Interviewer: The binder is a nanobody, and the target is elongation factor G from Aquisphaera giovannonii, possibly just one domain of it.

The target sequence is: MALWTVDREFDQPIRHACLTASGGSYVAVFTLRLAPDLDDAAVRFVNAVEDPEVGHWALHIEEGVRAYVETRAAAGFPVGYLRVTLVEITLHPVDSQPYRFREAAVMAMTQAFEAVGVELS

The starting nanobody is: EVKLVESGGGLVQPGGSLRLSCAASGSILSLYAVGWYRQTPGKQRDLVADILSDGTIYYGDSVKGRFTISRDNTKNTVYLQMNSLKPEDTAVYYCYGFTALSGSYWGQGTQVTVSS

Predicted starting complex, target first:
Amino acid sequence: MALWTVDREFDQPIRHACLTASGGSYVAVFTLRLAPDLDDAAVRFVNAVEDPEVGHWALHIEEGVRAYVETRAAAGFPVGYLRVTLVEITLHPVDSQPYRFREAAVMAMTQAFEAVGVELS
Amino acid sequence: EVKLVESGGGLVQPGGSLRLSCAASGSILSLYAVGWYRQTPGKQRDLVADILSDGTIYYGDSVKGRFTISRDNTKNTVYLQMNSLKPEDTAVYYCYGFTALSGSYWGQGTQVTVSS
């Protein structure tokens, strides 16, 4: 069974919003950069954002990336030879919670694989 | 689909203890994360504790050292042991589950009230 990766370096932005009675607001906004990494069969996550306040939110984004990878493997479409880098994030000062970042990361990975996912032969 | 049902909430005095249970209708091993959030009126749900599929545990800052999350995979149940309870722990406590396929799952909630 062949591993899936991406066919090129690809930036996937995500804007995960929470709709309120007065309008929408964004609760998780970040960009993941996916690239093939043919030297390592694993999926690697890298936080490239230097702000110390970002560091702990990057852990929850990685949790969503890892959940996506596990779901792909269970469905028979395993992922490997992939580097996922957090390159940009906008923090909401009021409503940051781990589950929001996990959800947004799954959405970002799903969209990226729909766009540039490839099975290695 | 996994359904989550909480129990064990109630009224307790400051300094007291409660144990919450969350029964899952399917295997909790199918969940990437399982745990507890809590909510007071007018505020968002805040992390209390969760366990990831690899065994990693996170606690909210305000409960660290007082609350302990655990799971019993044979009973498909997640527990929250709450010790040294304070009035600020008063909230509705929601069992939480997460998969990449279906996103966040929430129970109906159980009220915990800490008051003399």

How does it sit?

Designer: Every structure and outcome here is a computed prediction, with nothing measured. Numbering runs sequentially along each chain rather than by an antibody scheme.

The nanobody covers two helical stretches of the target and a neighbouring loop. Its Tyr32, Leu52 and Tyr58 meet the stretch around target Glu63. Its Tyr37, Tyr96 and Trp106 gather around target Tyr99 on the other, while its Asp50 forms a salt bridge with target Arg102. Binder Phe98 and Ala100 reach both stretches, and framework residues Gln44, Asp46 and Leu47 meet the target's loop around Gln97.

Interviewer: What does the mutation L101A do in CDR3?

Designer: Predicted binding is improved, and this variant becomes the reference. Leucine and alanine both only graze target Thr71, so the differences lie elsewhere. Binder Tyr32 gains a hydrogen bond to the backbone of target Arg66, and binder Ala33 and Leu52 pick up target Arg102 and His60 respectively, while binder Gln44 loses its packing against target Asp95. The smaller side chain may let the nanobody settle differently.

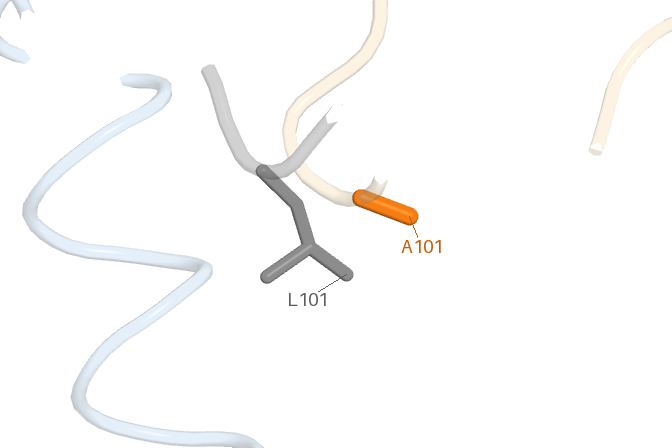
Close-up of L101A, with the old side chain gray and the new one orange; target residues, blue in these close-ups, are too distant to be drawn here. The close-ups each come from a single predicted structure, whose polar contacts are dashed; the description keeps to bonds found in a majority of the models.

Interviewer: And S104H, further along that loop?

Designer: That brings a large predicted loss. Binder Ser104 hydrogen-bonds to target Glu103, but with histidine the complex has no reliable predicted arrangement. The ring may be too bulky to make the same close bond.

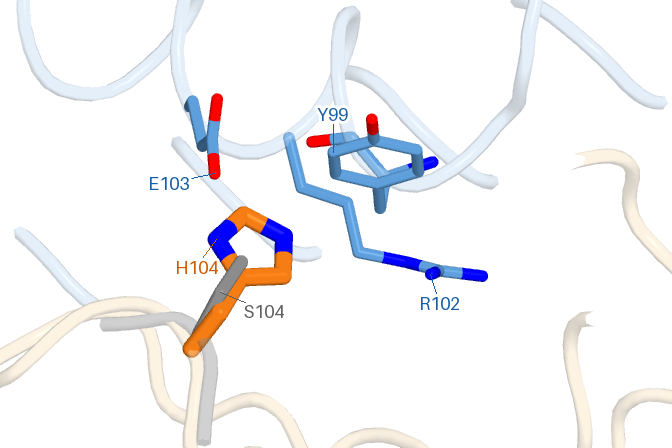
Close-up of S104H with target Tyr99, Arg102 and Glu103.

Interviewer: How does A100V fare, also in CDR3?

Designer: Predicted affinity decreases sharply. Binder Ala100 nestles against target Ala67 and Glu70, and its backbone hydrogen-bonds to target Thr71. The valine variant cannot be placed with confidence, which suggests there is little room for a branched side chain so near the helix.

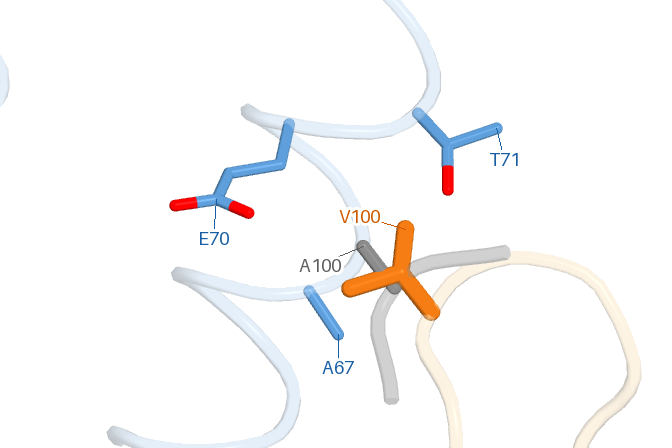
Close-up of A100V with target Ala67, Glu70 and Thr71.

Interviewer: What about F98L in the same loop?

Designer: It is expected to be a much weaker binder. The ring of binder Phe98 lies against target Gly64, Ala67 and Arg102, and with leucine the docking becomes uncertain. Glycine and alanine leave space on a helix surface, which a broad, flat ring probably fills better.

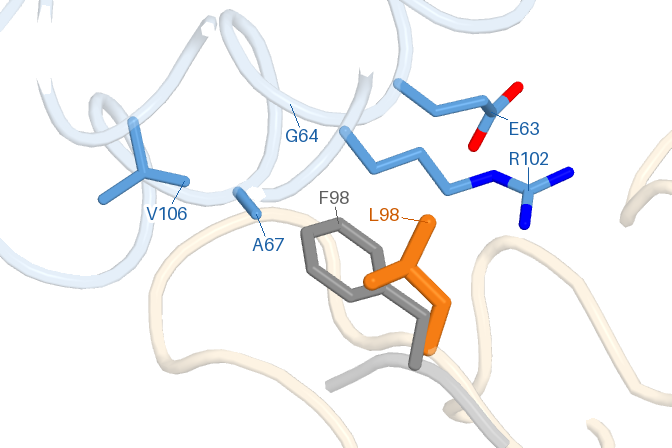
Close-up of F98L with target Gly64, Ala67 and Arg102.

Interviewer: Back at binder position 101, what happens with A101D?

Designer: Predicted binding is greatly reduced. The alanine only brushes target Thr71, yet aspartate leaves no dependable model of the complex. A negative charge near target Glu70 could be unfavourable, or the loop's shape could change.

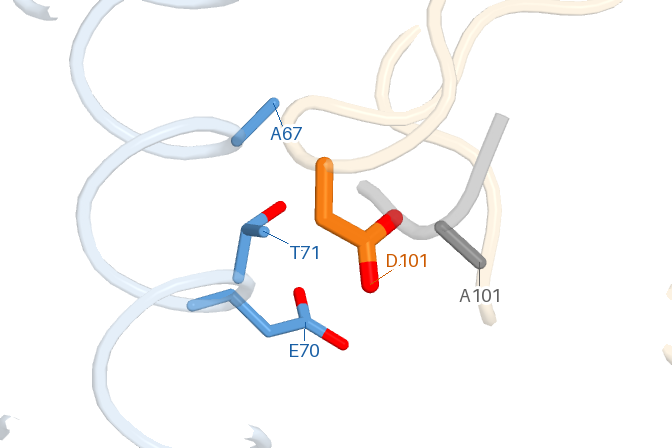
Close-up of A101D with target Ala67, Glu70 and Thr71.

Interviewer: In CDR2, how does L52R compare with the reference?

Designer: It comes out far behind in the prediction. Binder Leu52 rests against target Leu59 and His60, whereas the arginine variant finds no convincing placement. A long, charged side chain seems a poor substitute for compact hydrophobic packing here.

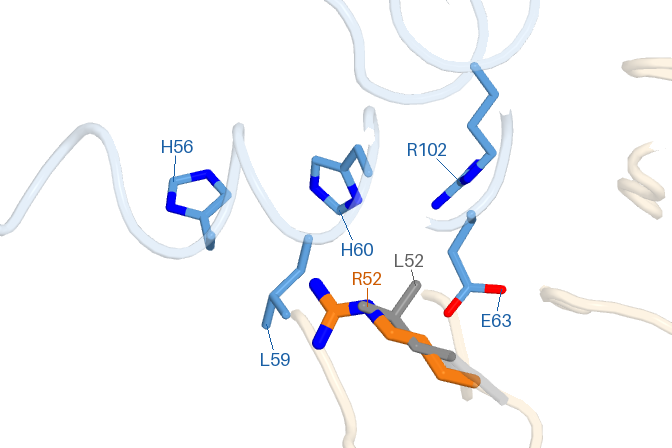
Close-up of L52R with target Leu59, His60 and Glu63.

Interviewer: What does A101T give in CDR3?

Designer: The predicted loss is large, and the binding mode is left unresolved. Alanine's faint contact with target Thr71 does not explain that. Threonine is neutral and the original leucine is bigger, so neither charge nor size alone covers this position. Short polar side chains may disturb the loop.

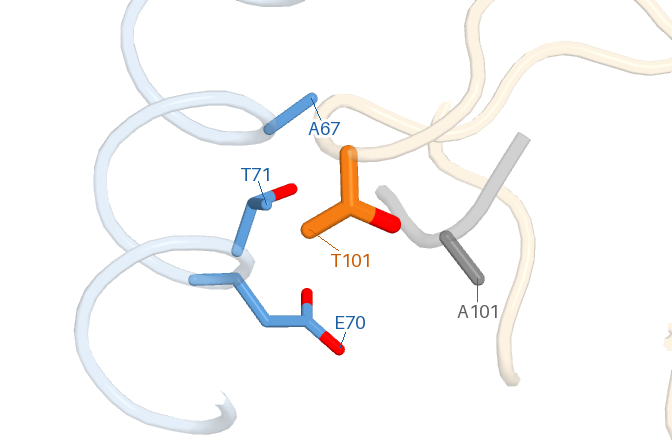
Close-up of A101T with target Ala67, Glu70 and Thr71.

Interviewer: And Y32H, in CDR1?

Designer: Predicted binding is essentially unchanged, so tyrosine stays. Binder Tyr32 lies along target Glu63, Arg66, Ala67 and Glu70, hydrogen-bonding to Glu70 and the Arg66 backbone. Histidine gives up the backbone bond and the packing against Glu70, but keeps the rest and adds a hydrogen bond to Glu63. The backbone of binder Ser53 also bonds to that glutamate. The gains and losses appear to balance.

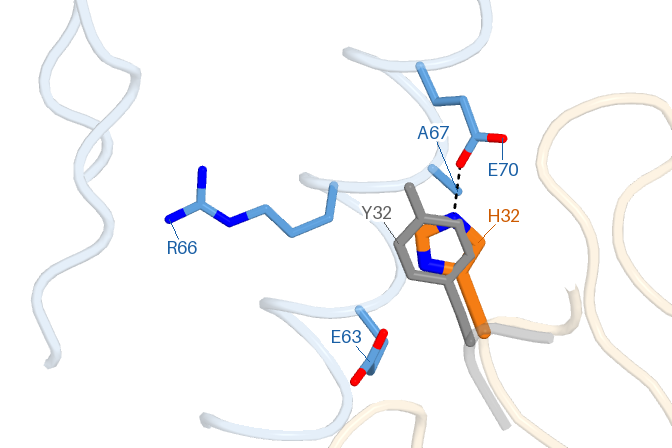
Close-up of Y32H with target Glu63, Arg66, Ala67 and Glu70.

Interviewer: What is the effect of Y58L in CDR2?

Designer: Predicted affinity decreases steeply. Binder Tyr58 leans on target His56 and His60, and with leucine no trustworthy complex emerges. Those histidine rings may need an aromatic partner, with a reach and flat face that leucine lacks.

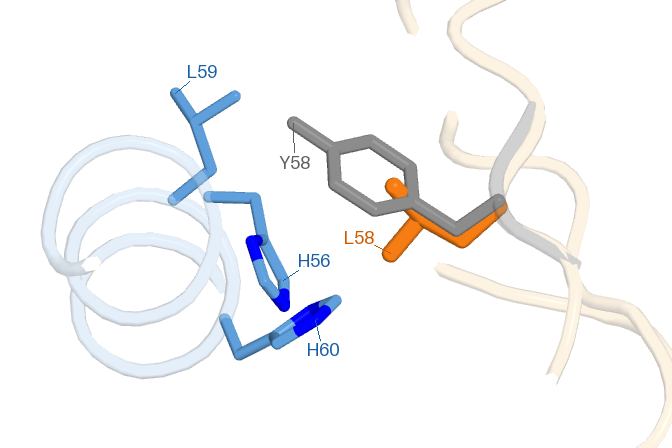
Close-up of Y58L with target His56, Leu59 and His60.

Interviewer: And the same substitution in CDR3, Y96L?

Designer: This variant is expected to be a far weaker binder. Binder Tyr96 presses against target Tyr99 and hydrogen-bonds to target Arg102, while the leucine version has no well-defined position on the target. Both the ring and the hydroxyl go at once, so either could be what matters.

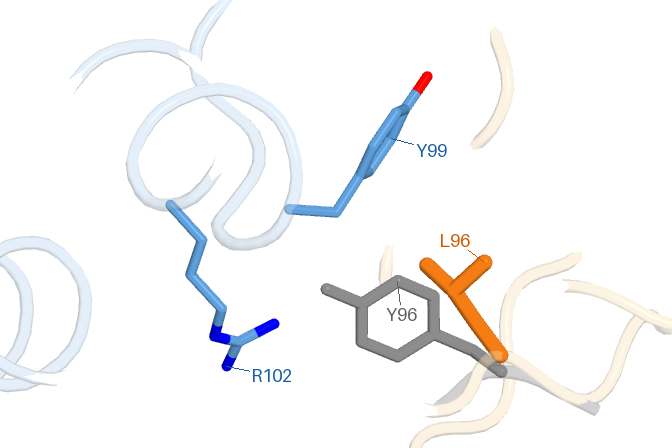
Close-up of Y96L with target Tyr99 and Arg102.

Interviewer: How does S53Y do in CDR2?

Designer: Predicted binding is strongly reduced. Binder Ser53 hydrogen-bonds to target Glu63, and with tyrosine the predicted fit becomes unreliable. A rigid ring may be hard to accommodate beside that glutamate.

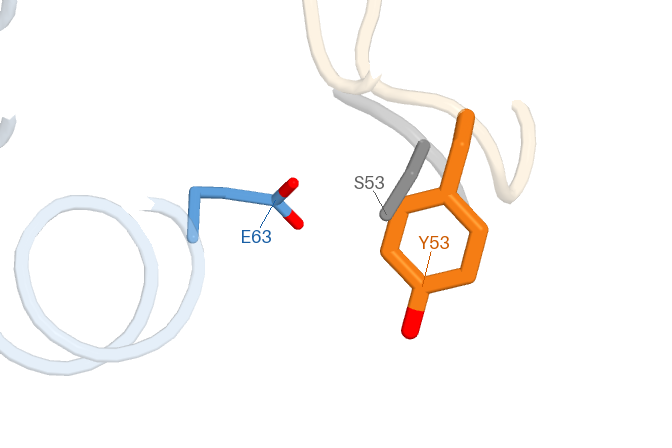
Close-up of S53Y with target Glu63.

Interviewer: Returning to CDR3, what about F98R?

Designer: It falls far behind in the prediction, with no credible docking to inspect. Arginine would put a positive charge where the binder's phenylalanine meets target Gly64, Ala67 and the likewise positive Arg102. Taken with the leucine result, this suggests that the ring's shape matters as well as its hydrophobicity.

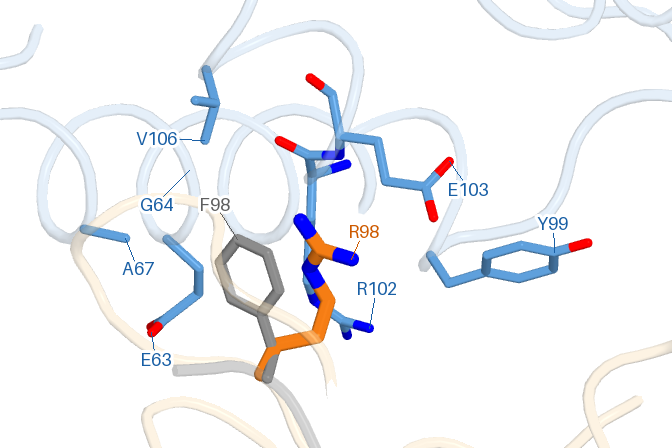
Close-up of F98R with target Gly64, Ala67, Arg102 and Glu103.

Interviewer: What happens with Y58F in CDR2?

Designer: Predicted affinity increases, and the mutation joins L101A in the reference. Phenylalanine keeps the tyrosine's contacts with target His56 and His60 and also reaches target Leu59. Set beside Y58L, this suggests that the ring is the useful part and the hydroxyl is dispensable.

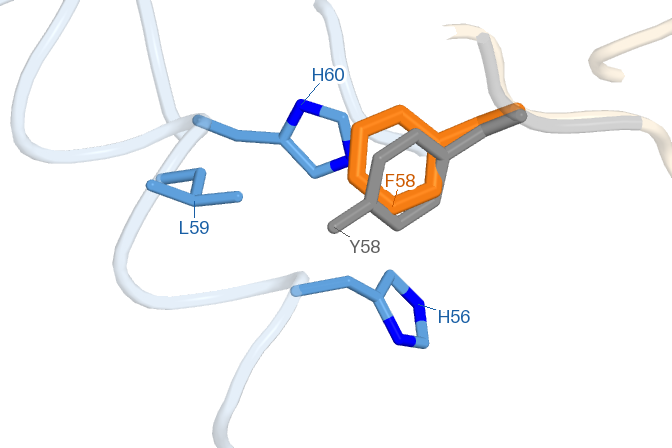
Close-up of Y58F with target His56, Leu59 and His60.

Interviewer: And S53R, in the same loop?

Designer: It gives a predicted gain and is carried forward. The serine's hydrogen bond to target Glu63 disappears, and arginine makes only glancing contact with target Glu63 and Glu70. Binder Leu52 also loses target His60. The contacts alone do not explain the gain, but a flexible, positive side chain may be drawn to these glutamates while fitting where tyrosine's rigid ring might not.

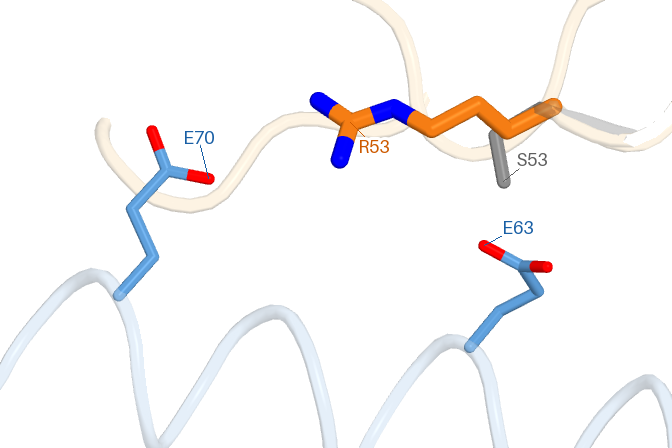
Close-up of S53R with target Glu63 and Glu70.

Interviewer: What does T56E do, also in CDR2?

Designer: Predicted binding is about the same, and the reference keeps threonine. Both side chains just skim target Leu59, so the added charge seems to have little to act on.

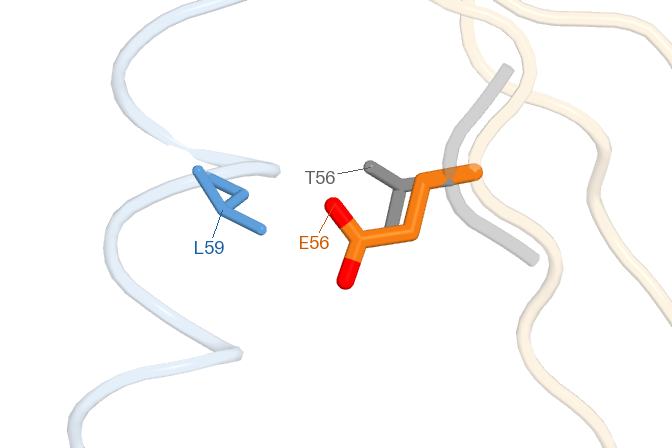
Close-up of T56E with target Leu59.

Interviewer: How about R53D in that loop?

Designer: Predicted affinity decreases drastically. The binder's arginine sits loosely by target Glu63 and Glu70, and with aspartate the nanobody's placement is in doubt. Repulsion between acidic side chains is a plausible cause, consistent with the predicted benefit of arginine here.

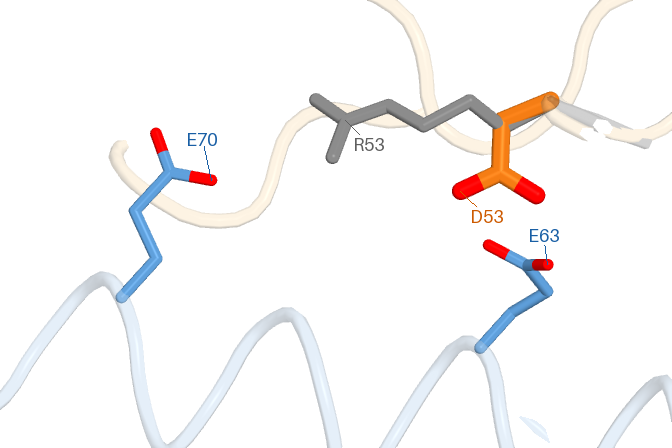
Close-up of R53D with target Glu63 and Glu70.

Interviewer: What comes of S30R+L31N+L52I+T56E, across CDR1 and CDR2?

Designer: The variant comes out ahead in the prediction and becomes the reference. Binder Ser30 has no stable target contact, whereas Arg30 forms a salt bridge with target Glu70. Binder position 31 makes no lasting contact as either leucine or asparagine. Binder Ile52 keeps the leucine's contact with target Glu63 but lets go of target Leu59, which binder Glu56 only skims, as threonine does.

The salt bridge is an appealing explanation, and T56E alone makes little predicted difference. Still, the mutations arrive together, so none can be given the credit.

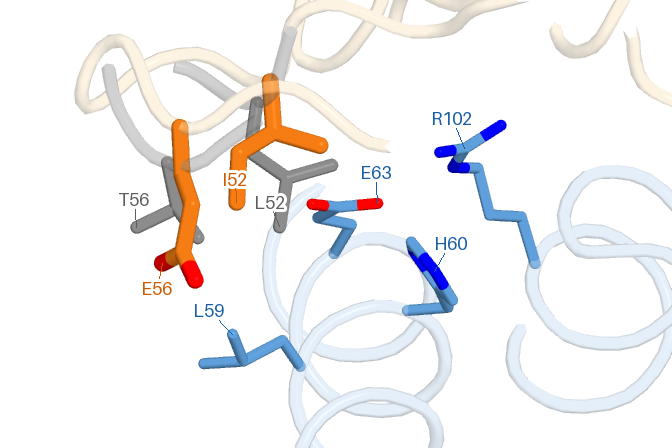
Close-up of L52I and T56E with target Leu59, His60, Glu63 and Arg102.

Interviewer: And E56R in CDR2?

Designer: Predicted binding is effectively unchanged, so glutamate stays. Arginine makes fuller contact with target Leu59 than glutamate does, but binder Ala33 loses target Arg102. With threonine, glutamate and arginine all faring similarly, this position seems indifferent to charge.

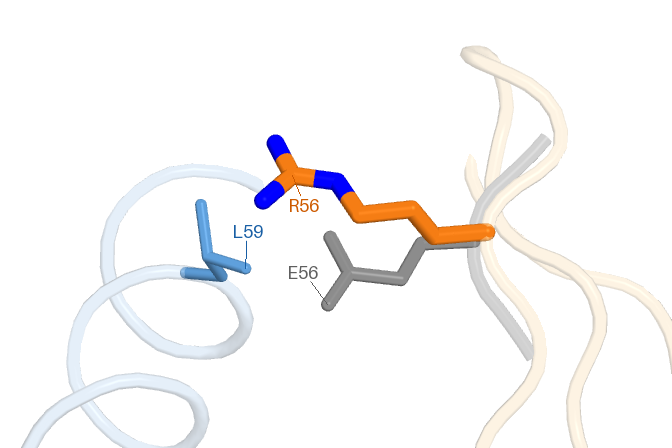
Close-up of E56R with target Leu59.

Interviewer: Which design is best overall?

Designer: The one carrying S30R+L31N+L52I+S53R+T56E+Y58F+L101A. It is expected to be a much stronger binder than the starting nanobody, and its interface is predicted with confidence.

Its sequence is: EVKLVESGGGLVQPGGSLRLSCAASGSILRNYAVGWYRQTPGKQRDLVADIIRDGEIFYGDSVKGRFTISRDNTKNTVYLQMNSLKPEDTAVYYCYGFTAASGSYWGQGTQVTVSS

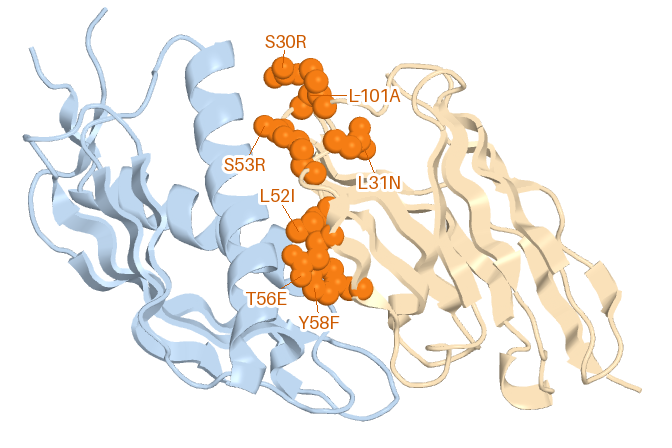
The whole final complex, with the target pale blue, the binder pale orange and the side chains that differ from the start shown as orange spheres.

Interviewer: So what does this target want from a binder?

Designer: The predictions favor aromatic rings along its helices. That means phenylalanine at binder position 98 over target Gly64, Ala67 and Arg102, tyrosine at 96 against target Tyr99 and Arg102, and phenylalanine at 58 against target His56 and His60. Leucine is a poor replacement at all three. Binder position 32 accepts tyrosine or histidine, both rings that can hydrogen-bond.

Near target Glu63 and Glu70, they favor positive charge: arginine at binder position 53, and possibly at 30. Elsewhere they favor small side chains, with alanine at binder positions 100 and 101 and serine at 104 for target Glu103. Binder position 52 appears to suit a compact hydrophobic residue, while 56 is permissive.

The salt bridge from binder Asp50 to target Arg102 and the framework contacts around target Gln97 and Tyr99 persist from start to finish, though no variant tests them. On the binder, the predictions argue against extra bulk at 100 and 104, aspartate or threonine at 101, aspartate or tyrosine at 53, and arginine at the packing positions 52 and 98.